Designing a minibinder against a cyanobacterial type I deoxyribonuclease

The surface to be covered combines a β-strand and its largely hydrophobic neighbours, loops bearing histidine and proline, and the ends of nearby helices. It belongs to a type I site-specific deoxyribonuclease from Cyanophyceae.

The target, possibly a single domain of the enzyme: MTAIIQANKLNMIDVEHKFSLNQTDDIQFFREWFDGLPEITDIEKQVLDRAKANYLNAIKHREISENLVKMTVIAPLLAWANFYQLPFDIVDENSIDVSVETQDEIIKGRIDIIVFKHHLWLLVIESKNAGLSIINGIPQALTYMMTNPHPEQPIFGLVTNGDDFQFIKLVKQNLPEYALSKKFTISNPQTNELYHVLSILKKLGQVIN

The starting 65-residue binder: SAEEIIKEMKEDVEEIKKLRPPDESLGYKIEEIIEGGKRYVINYNIVRDKYGRKLIFRRKILVPN

Computed backbone of the complex, before any changes:
Amino acid sequence: MTAIIQANKLNMIDVEHKFSLNQTDDIQFFREWFDGLPEITDIEKQVLDRAKANYLNAIKHREISENLVKMTVIAPLLAWANFYQLPFDIVDENSIDVSVETQDEIIKGRIDIIVFKHHLWLLVIESKNAGLSIINGIPQALTYMMTNPHPEQPIFGLVTNGDDFQFIKLVKQNLPEYALSKKFTISNPQTNELYHVLSILKKLGQVIN
Amino acid sequence: SAEEIIKEMKEDVEEIKKLRPPDESLGYKIEEIIEGGKRYVINYNIVRDKYGRKLIFRRKILVPN
């Protein structure tokens, strides 16, 4: 008798217990979000300023769907990180299912977006409706990242609702460990934090040789 | 065409095999299915991790008729 569990129903306690995951406090574990980041060009800043303006205008009128978050903010980020071009391959939720099977249960899920480089998993993206907290997306993203078949490679995650963006690094080798970046927020009145998000995406694209 | 997509999937599998091997590979599988009147090619990657769990990744690609 096998229980079927949907990945989007797991909380952090569930995921940490089921996968023996530990969050590390070592800042050096996840240097990719703050160290050696590529510069963002003036053209890229203009594109990201437009994306921010489009998103902020859209949310003035109503809560927007997950798909509209993808269209207004995530898509420009992926495009200017060059993830639609070789050596990258990008796949969406219509194409990707995962499951984890144990003796007693099956955990099932559908990945929103996955980016590959040279056929290795690079980045799992979990998007949420605007207005929903991204904290609820972290256990879901970690579950997907645990299905990476190459345990000796780091795998990255990004969880976003359009307002907030948070990156995840997971290393499965030995004992599974993960860390989170700081949260980036589109509404920062002093700077467009999408610049930092794009710079991290570019850096992640450089991690696998 | 369907043949080109299947060829690319087989090449991807061979490239993955040249990289660092997964924990315990239980197989790669490529099959065709019809869902909702549309034809798909499906790639499964099945691995058993060091804790005995089966990790199953399924990629579905819509193909022309």

All structures and outcomes here are computed, and none has been checked by experiment. Mutations are always in the binder, and each mutant is compared with the parent, the best design so far.

1. Q: The starting design has no reliable placement on the target, so its contacts are unknown. What's the verdict on methionine in place of both loop residue Arg20 and third-strand Phe57?
A: Neutral. Predicted binding is about unchanged, and the parent stays. Met20 is modelled against target His150, and Met57 against target Ile96, Val98 and Trp121. That greasy patch should suit methionine, yet no clear advantage follows.

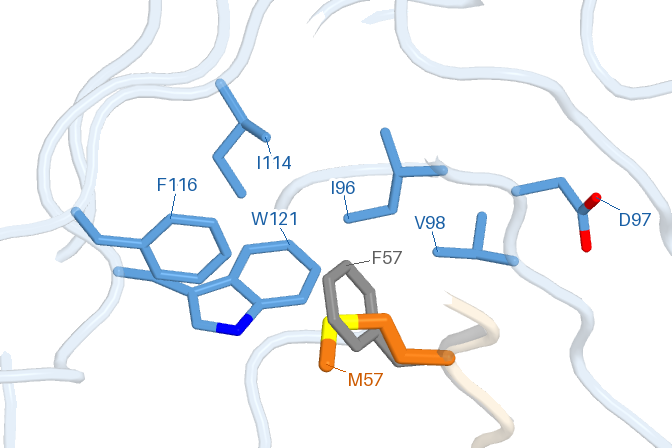
Methionine in place of Phe57 near target Ile96, Val98 and Trp121, with the old side chain gray, the new one orange and target residues blue. Each close-up shows one of several predicted models, with close polar atoms joined by dashes; the description keeps to bonds found in a majority of the models.

2. Q: Second-strand Val47 and third-strand Arg53 likewise have no known partners. Would lysine in place of Val47, with phenylalanine in place of Arg53, strengthen the grip?
A: No, the predicted grip weakens, and both are dropped. This mutant also lacks a dependable placement, so contacts cannot explain the loss.

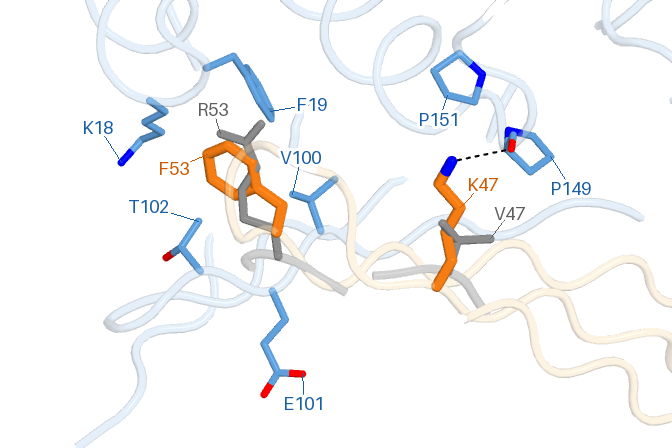
Lysine in place of Val47 and phenylalanine in place of Arg53, with target Lys18, Phe19, Thr102 and Pro149.

3. Q: Still without a settled interface, take tryptophan in place of loop residue Pro22 and serine in place of third-strand Leu55. Is the pair expected to enhance or reduce affinity?
A: It is expected to reduce it, and the parent stays. Docking remains uncertain. Losing a rigid proline or a hydrophobic leucine might be the cost.

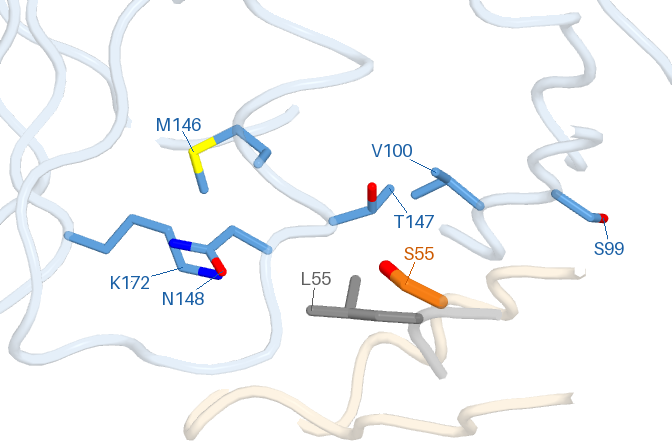
Serine in place of Leu55, near target Val100, Met146 and Thr147.

4. Q: Judge tryptophan in place of both helical Leu19 and third-strand Arg58, neither with established contacts: does binding drop?
A: Yes, predicted binding drops, and neither is kept. Again no trustworthy arrangement emerges to show why.

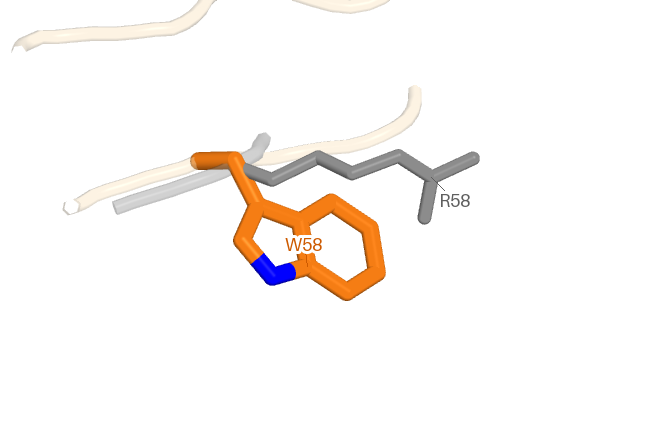
Tryptophan in place of Arg58, with the old binder laid onto the new pose and no target residue near enough to draw.

5. Q: The parent's contacts remain undefined. In which direction do leucine in place of helical Asp12, serine in place of first-strand Gly27 and threonine in place of second-strand Asn45 push binding?
A: Upward, in the prediction, and this mutant becomes the parent. Leu12 rests against target His119 and Thr45 against target Pro149, while Ser27 finds no lasting partner. Less polar side chains plausibly suit those rings, though no single mutation can claim the gain.

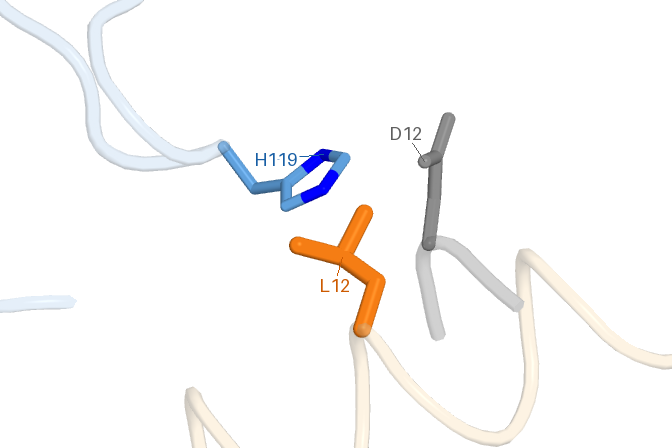
Leucine in place of Asp12, beside target His119.

6. Q: Neither Arg20 in the loop nor Glu32 in the first strand touches the target consistently. What's the verdict on glutamine in place of each?
A: Favourable: modelled binding improves, and both carry forward. Gln20 hydrogen-bonds to the backbone of target Pro149 and lies against target Pro151. Binder Ile16 and Leu19 also reach those prolines, respectively. The new amide may anchor this target loop, although Gln32, still without a partner, could contribute indirectly.

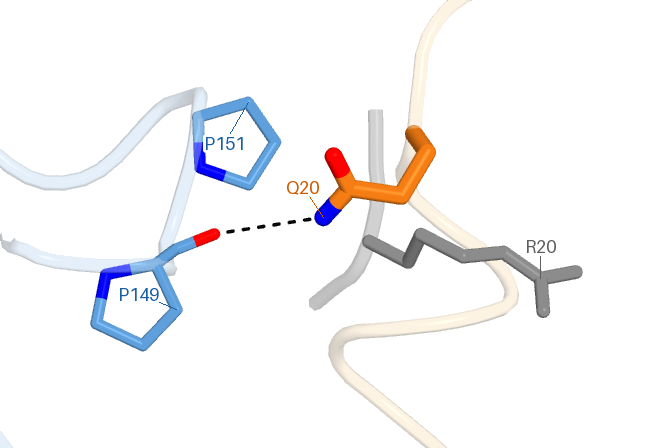
Glutamine in place of Arg20, with target Pro149 and Pro151.

7. Q: Gln20 holds that loop, while Phe57 sits among target Ile96, Phe116 and Trp121. Would methionine in place of Gln20 and tyrosine in place of Phe57 strengthen the grip?
A: No, predicted binding stays roughly where it was, and the parent stands. Met20 keeps target Pro151 but loses the hydrogen bond, and Tyr57 trades target Phe116 for Pro149. Either the changes offset each other or that bond is dispensable.

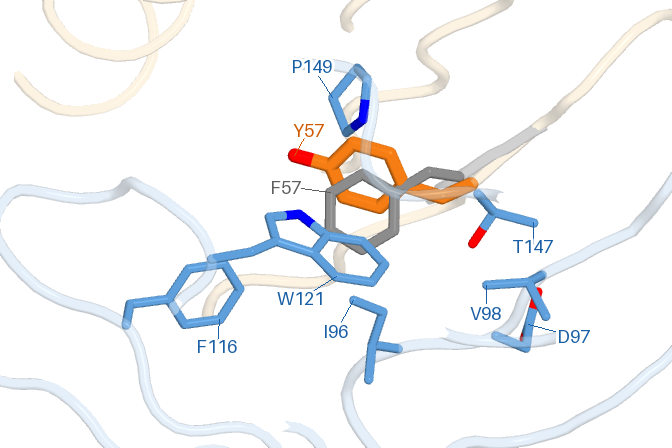
Tyrosine in place of Phe57, among target Ile96, Phe116, Trp121 and Pro149.

8. Q: Helical Ile16 touches target Pro149 and His150. Third-strand Arg59 forms a salt bridge with target Asp89 and leans on target Ile96 and Phe116. Is threonine in place of Ile16, with tyrosine in place of Arg59, expected to enhance or reduce affinity?
A: Neither is expected, so the parent stays. Thr16 keeps the same partners, and Tyr59 covers target Val91, Ser95 and Ile96. Aromatic packing may repay the lost salt bridge.

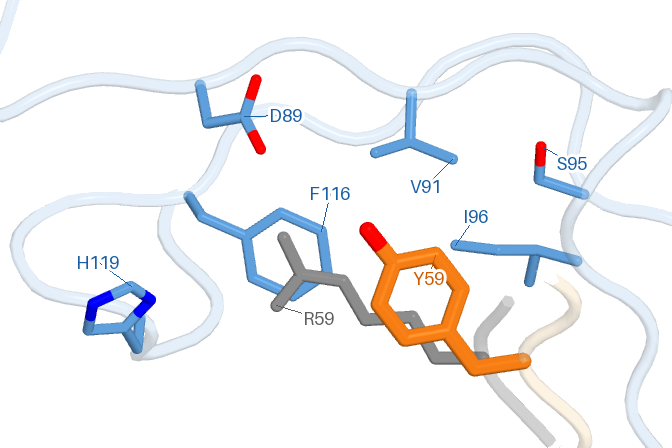
Tyrosine in place of Arg59, near target Asp89, Val91, Ser95 and Ile96.

9. Q: Helical Glu8 hydrogen-bonds to target His119, loop residue Pro21 meets target Pro151, and Arg58 holds target Asp97 through backbone pairing, packing and a salt bridge. Judge glutamine in place of Glu8, isoleucine in place of Pro21 and histidine in place of Arg58: does binding drop?
A: Yes, predicted binding drops steeply, and the mutant is discarded. It no longer docks reliably. Lost charge pairing or a loosened binder loop could be responsible, but the effects cannot be separated.

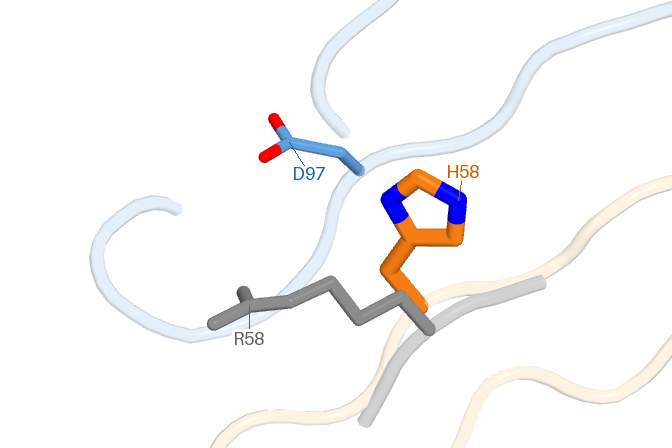
Histidine in place of Arg58, with target Asp97.

10. Q: Leu19 contacts target His150 and Pro151, and Val47 contacts target Pro149. In which direction does isoleucine in place of each push binding?
A: Nowhere; computed binding stays put, as does the parent. Both keep their partners, and Ile47 adds target Thr147. Binder Leu26 reaches target Pro149, and binder Leu55 reaches target Met146 and Thr147. Similar aliphatic side chains seem tolerated, but extra contacts need not bring a gain.

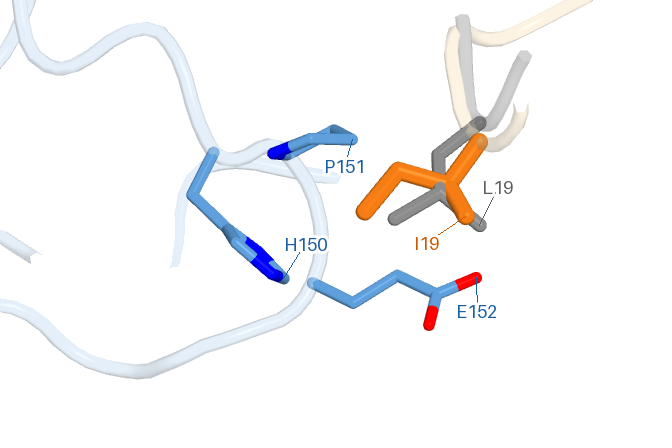
Isoleucine in place of Leu19, near target His150, Pro151 and Glu152.

11. Q: Leu19 and Val47 flank that same target loop, and Arg58 pairs with target Asp97. What's the verdict on serine in place of Leu19, leucine in place of Val47 and asparagine in place of Arg58?
A: Unfavourable, with weaker predicted binding, so none is kept. Ser19 only grazes target Pro151, which binder Gln20 loses, and Leu47 merely brushes target Asn148, Pro149 and Lys172. Asn58 retains backbone pairing without the salt bridge. Looser packing and lost charge probably outweigh a new hydrogen bond from binder Lys60 to the backbone of target Asn94.

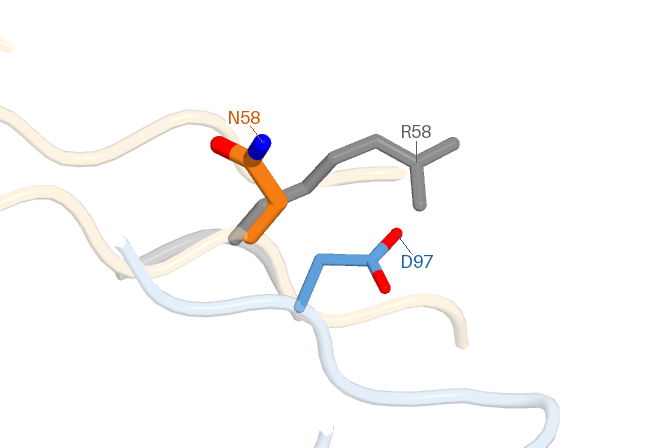
Asparagine in place of Arg58, with target Asp97.

12. Q: In the helix, Met9 has no regular target partner, and Leu12 lies against target His119. Is phenylalanine in place of Met9, with glycine in place of Leu12, expected to enhance or reduce affinity?
A: It is expected to enhance it, giving a new parent. Phe9 makes no lasting target contact, and Gly12 scarcely reaches His119, so their own contacts do not explain the gain. The binder may settle differently: its Leu19 moves from target His150 and Pro151 to Leu120, its Ile16 leaves His150, and its Lys54 and Leu55 gain target Glu101 and Thr147, respectively.

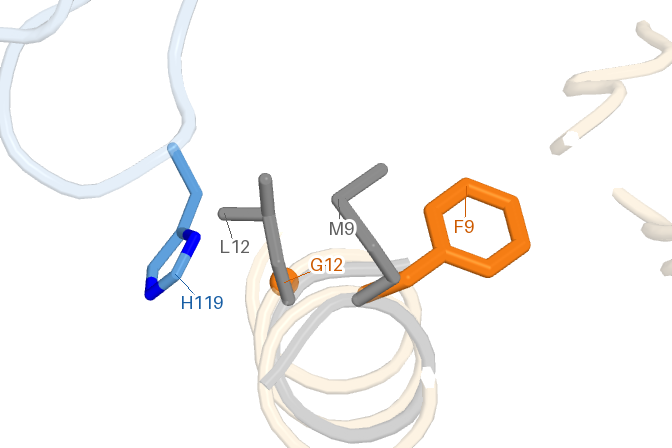
Phenylalanine in place of Met9 and glycine in place of Leu12, with target His119 and the old binder laid onto the new pose.

13. Q: Gly12 skims target His119, and Val47 rests on target Pro149. Would glutamate in place of Gly12 and tyrosine in place of Val47 strengthen the grip?
A: No, the modelled grip weakens, and the parent stays. Glu12 contacts His119 and Tyr47 keeps Pro149, but binder Lys50 loses its hydrogen bond to the backbone of target Asn174. The added charge or the bulky ring may fit poorly.

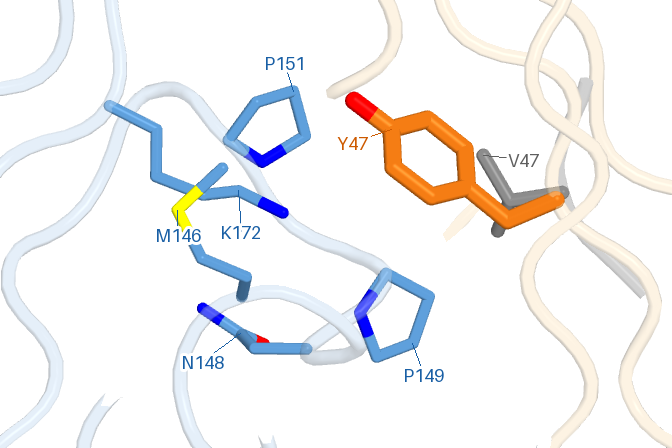
Tyrosine in place of Val47, near target Asn148, Pro149 and Lys172.

14. Q: Gly12 still hardly meets target His119, and second-strand Asn43 has no consistent target contact. Judge leucine in place of each: does binding drop?
A: No, predicted binding climbs, and both are kept. Leu12 again covers His119, while Leu43 stays off the interface. Binder Ile16 and Leu19 return to target His150, and Leu19 to target Pro151. They give up target Pro149 and Leu120, respectively, and binder Lys54 stops packing against target Glu101. Restored helix packing may help, or Leu43 may stabilize the fold.

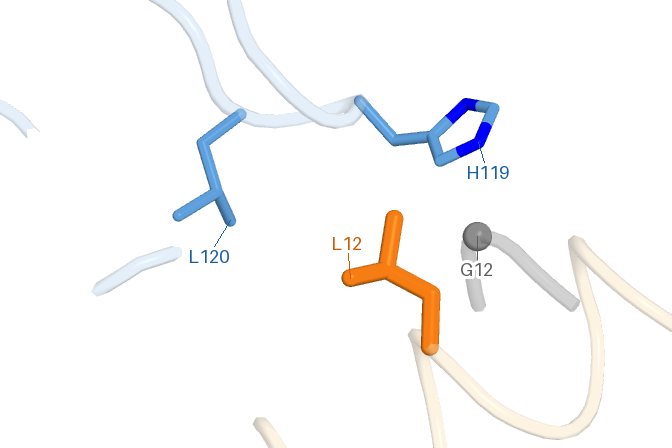
Leucine in place of Gly12, beside target His119 and Leu120.

15. Q: Arg53 hydrogen-bonds to the backbone of target Lys18 and touches target Phe19 and Thr102. Leu55 nestles among target Val100, Met146 and Thr147. In which direction do glutamine in place of Arg53 and isoleucine in place of Leu55 push binding?
A: Nowhere much, by prediction, so the parent stands. Gln53 keeps the hydrogen bond and Thr102, while Ile55 takes over Phe19 and releases Met146. Binder Tyr51 gains a hydrogen bond to target Ser20, binder Ile16 gains target Pro149 as binder Thr45 loses it, and binder Lys60 stops packing against target Ser95. These exchanges apparently balance.

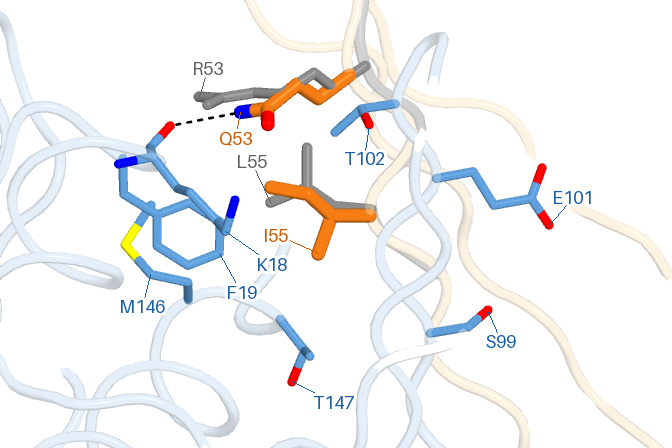
Glutamine in place of Arg53 and isoleucine in place of Leu55, with target Lys18, Phe19, Thr102, Met146 and Thr147.

The best design is mutant 14, predicted to bind far better than the start. It carries Phe9, Leu12, Gln20, Ser27, Gln32, Leu43 and Thr45.

Its sequence: SAEEIIKEFKELVEEIKKLQPPDESLSYKIEQIIEGGKRYVILYTIVRDKYGRKLIFRRKILVPN

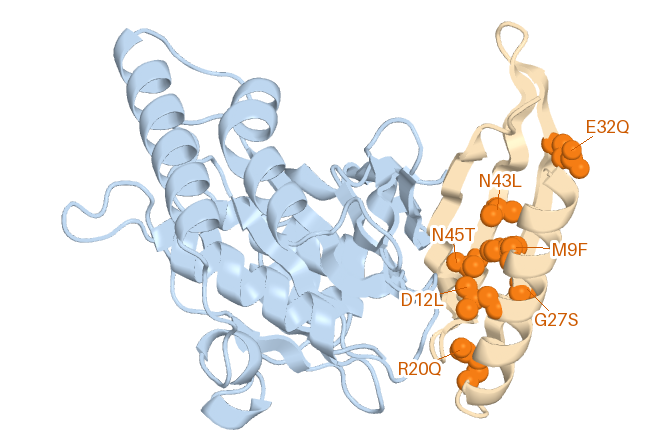
The whole final complex, with the target pale blue, the binder pale orange and side chains that differ from the start as orange spheres.

What, then, does this target want? The predictions favour a binder strand whose residues 54, 56, 58 and 60 pair backbones with target Glu101, Ser99, Asp97 and Ser95. Along it they favour a hydrogen-bond donor at 53, an aliphatic side chain at 55, a large hydrophobic one at 57 facing target Ile96 and Trp121, and arginine at 58 opposite Asp97. Position 59 appears to accept arginine or tyrosine.

Around target Pro149 to Pro151, they favour leucine or isoleucine at binder position 19, glutamine or perhaps methionine at 20, threonine at 45, and valine or isoleucine at 47. Binder Leu12 suits target His119, although glycine also appears in an improved mutant.

They disfavour combinations that remove the binder's Arg58 or loop prolines, put serine at 19 or 55, or put lysine, leucine or tyrosine at 47. Because every mutation arrives with others, each preference remains an inference.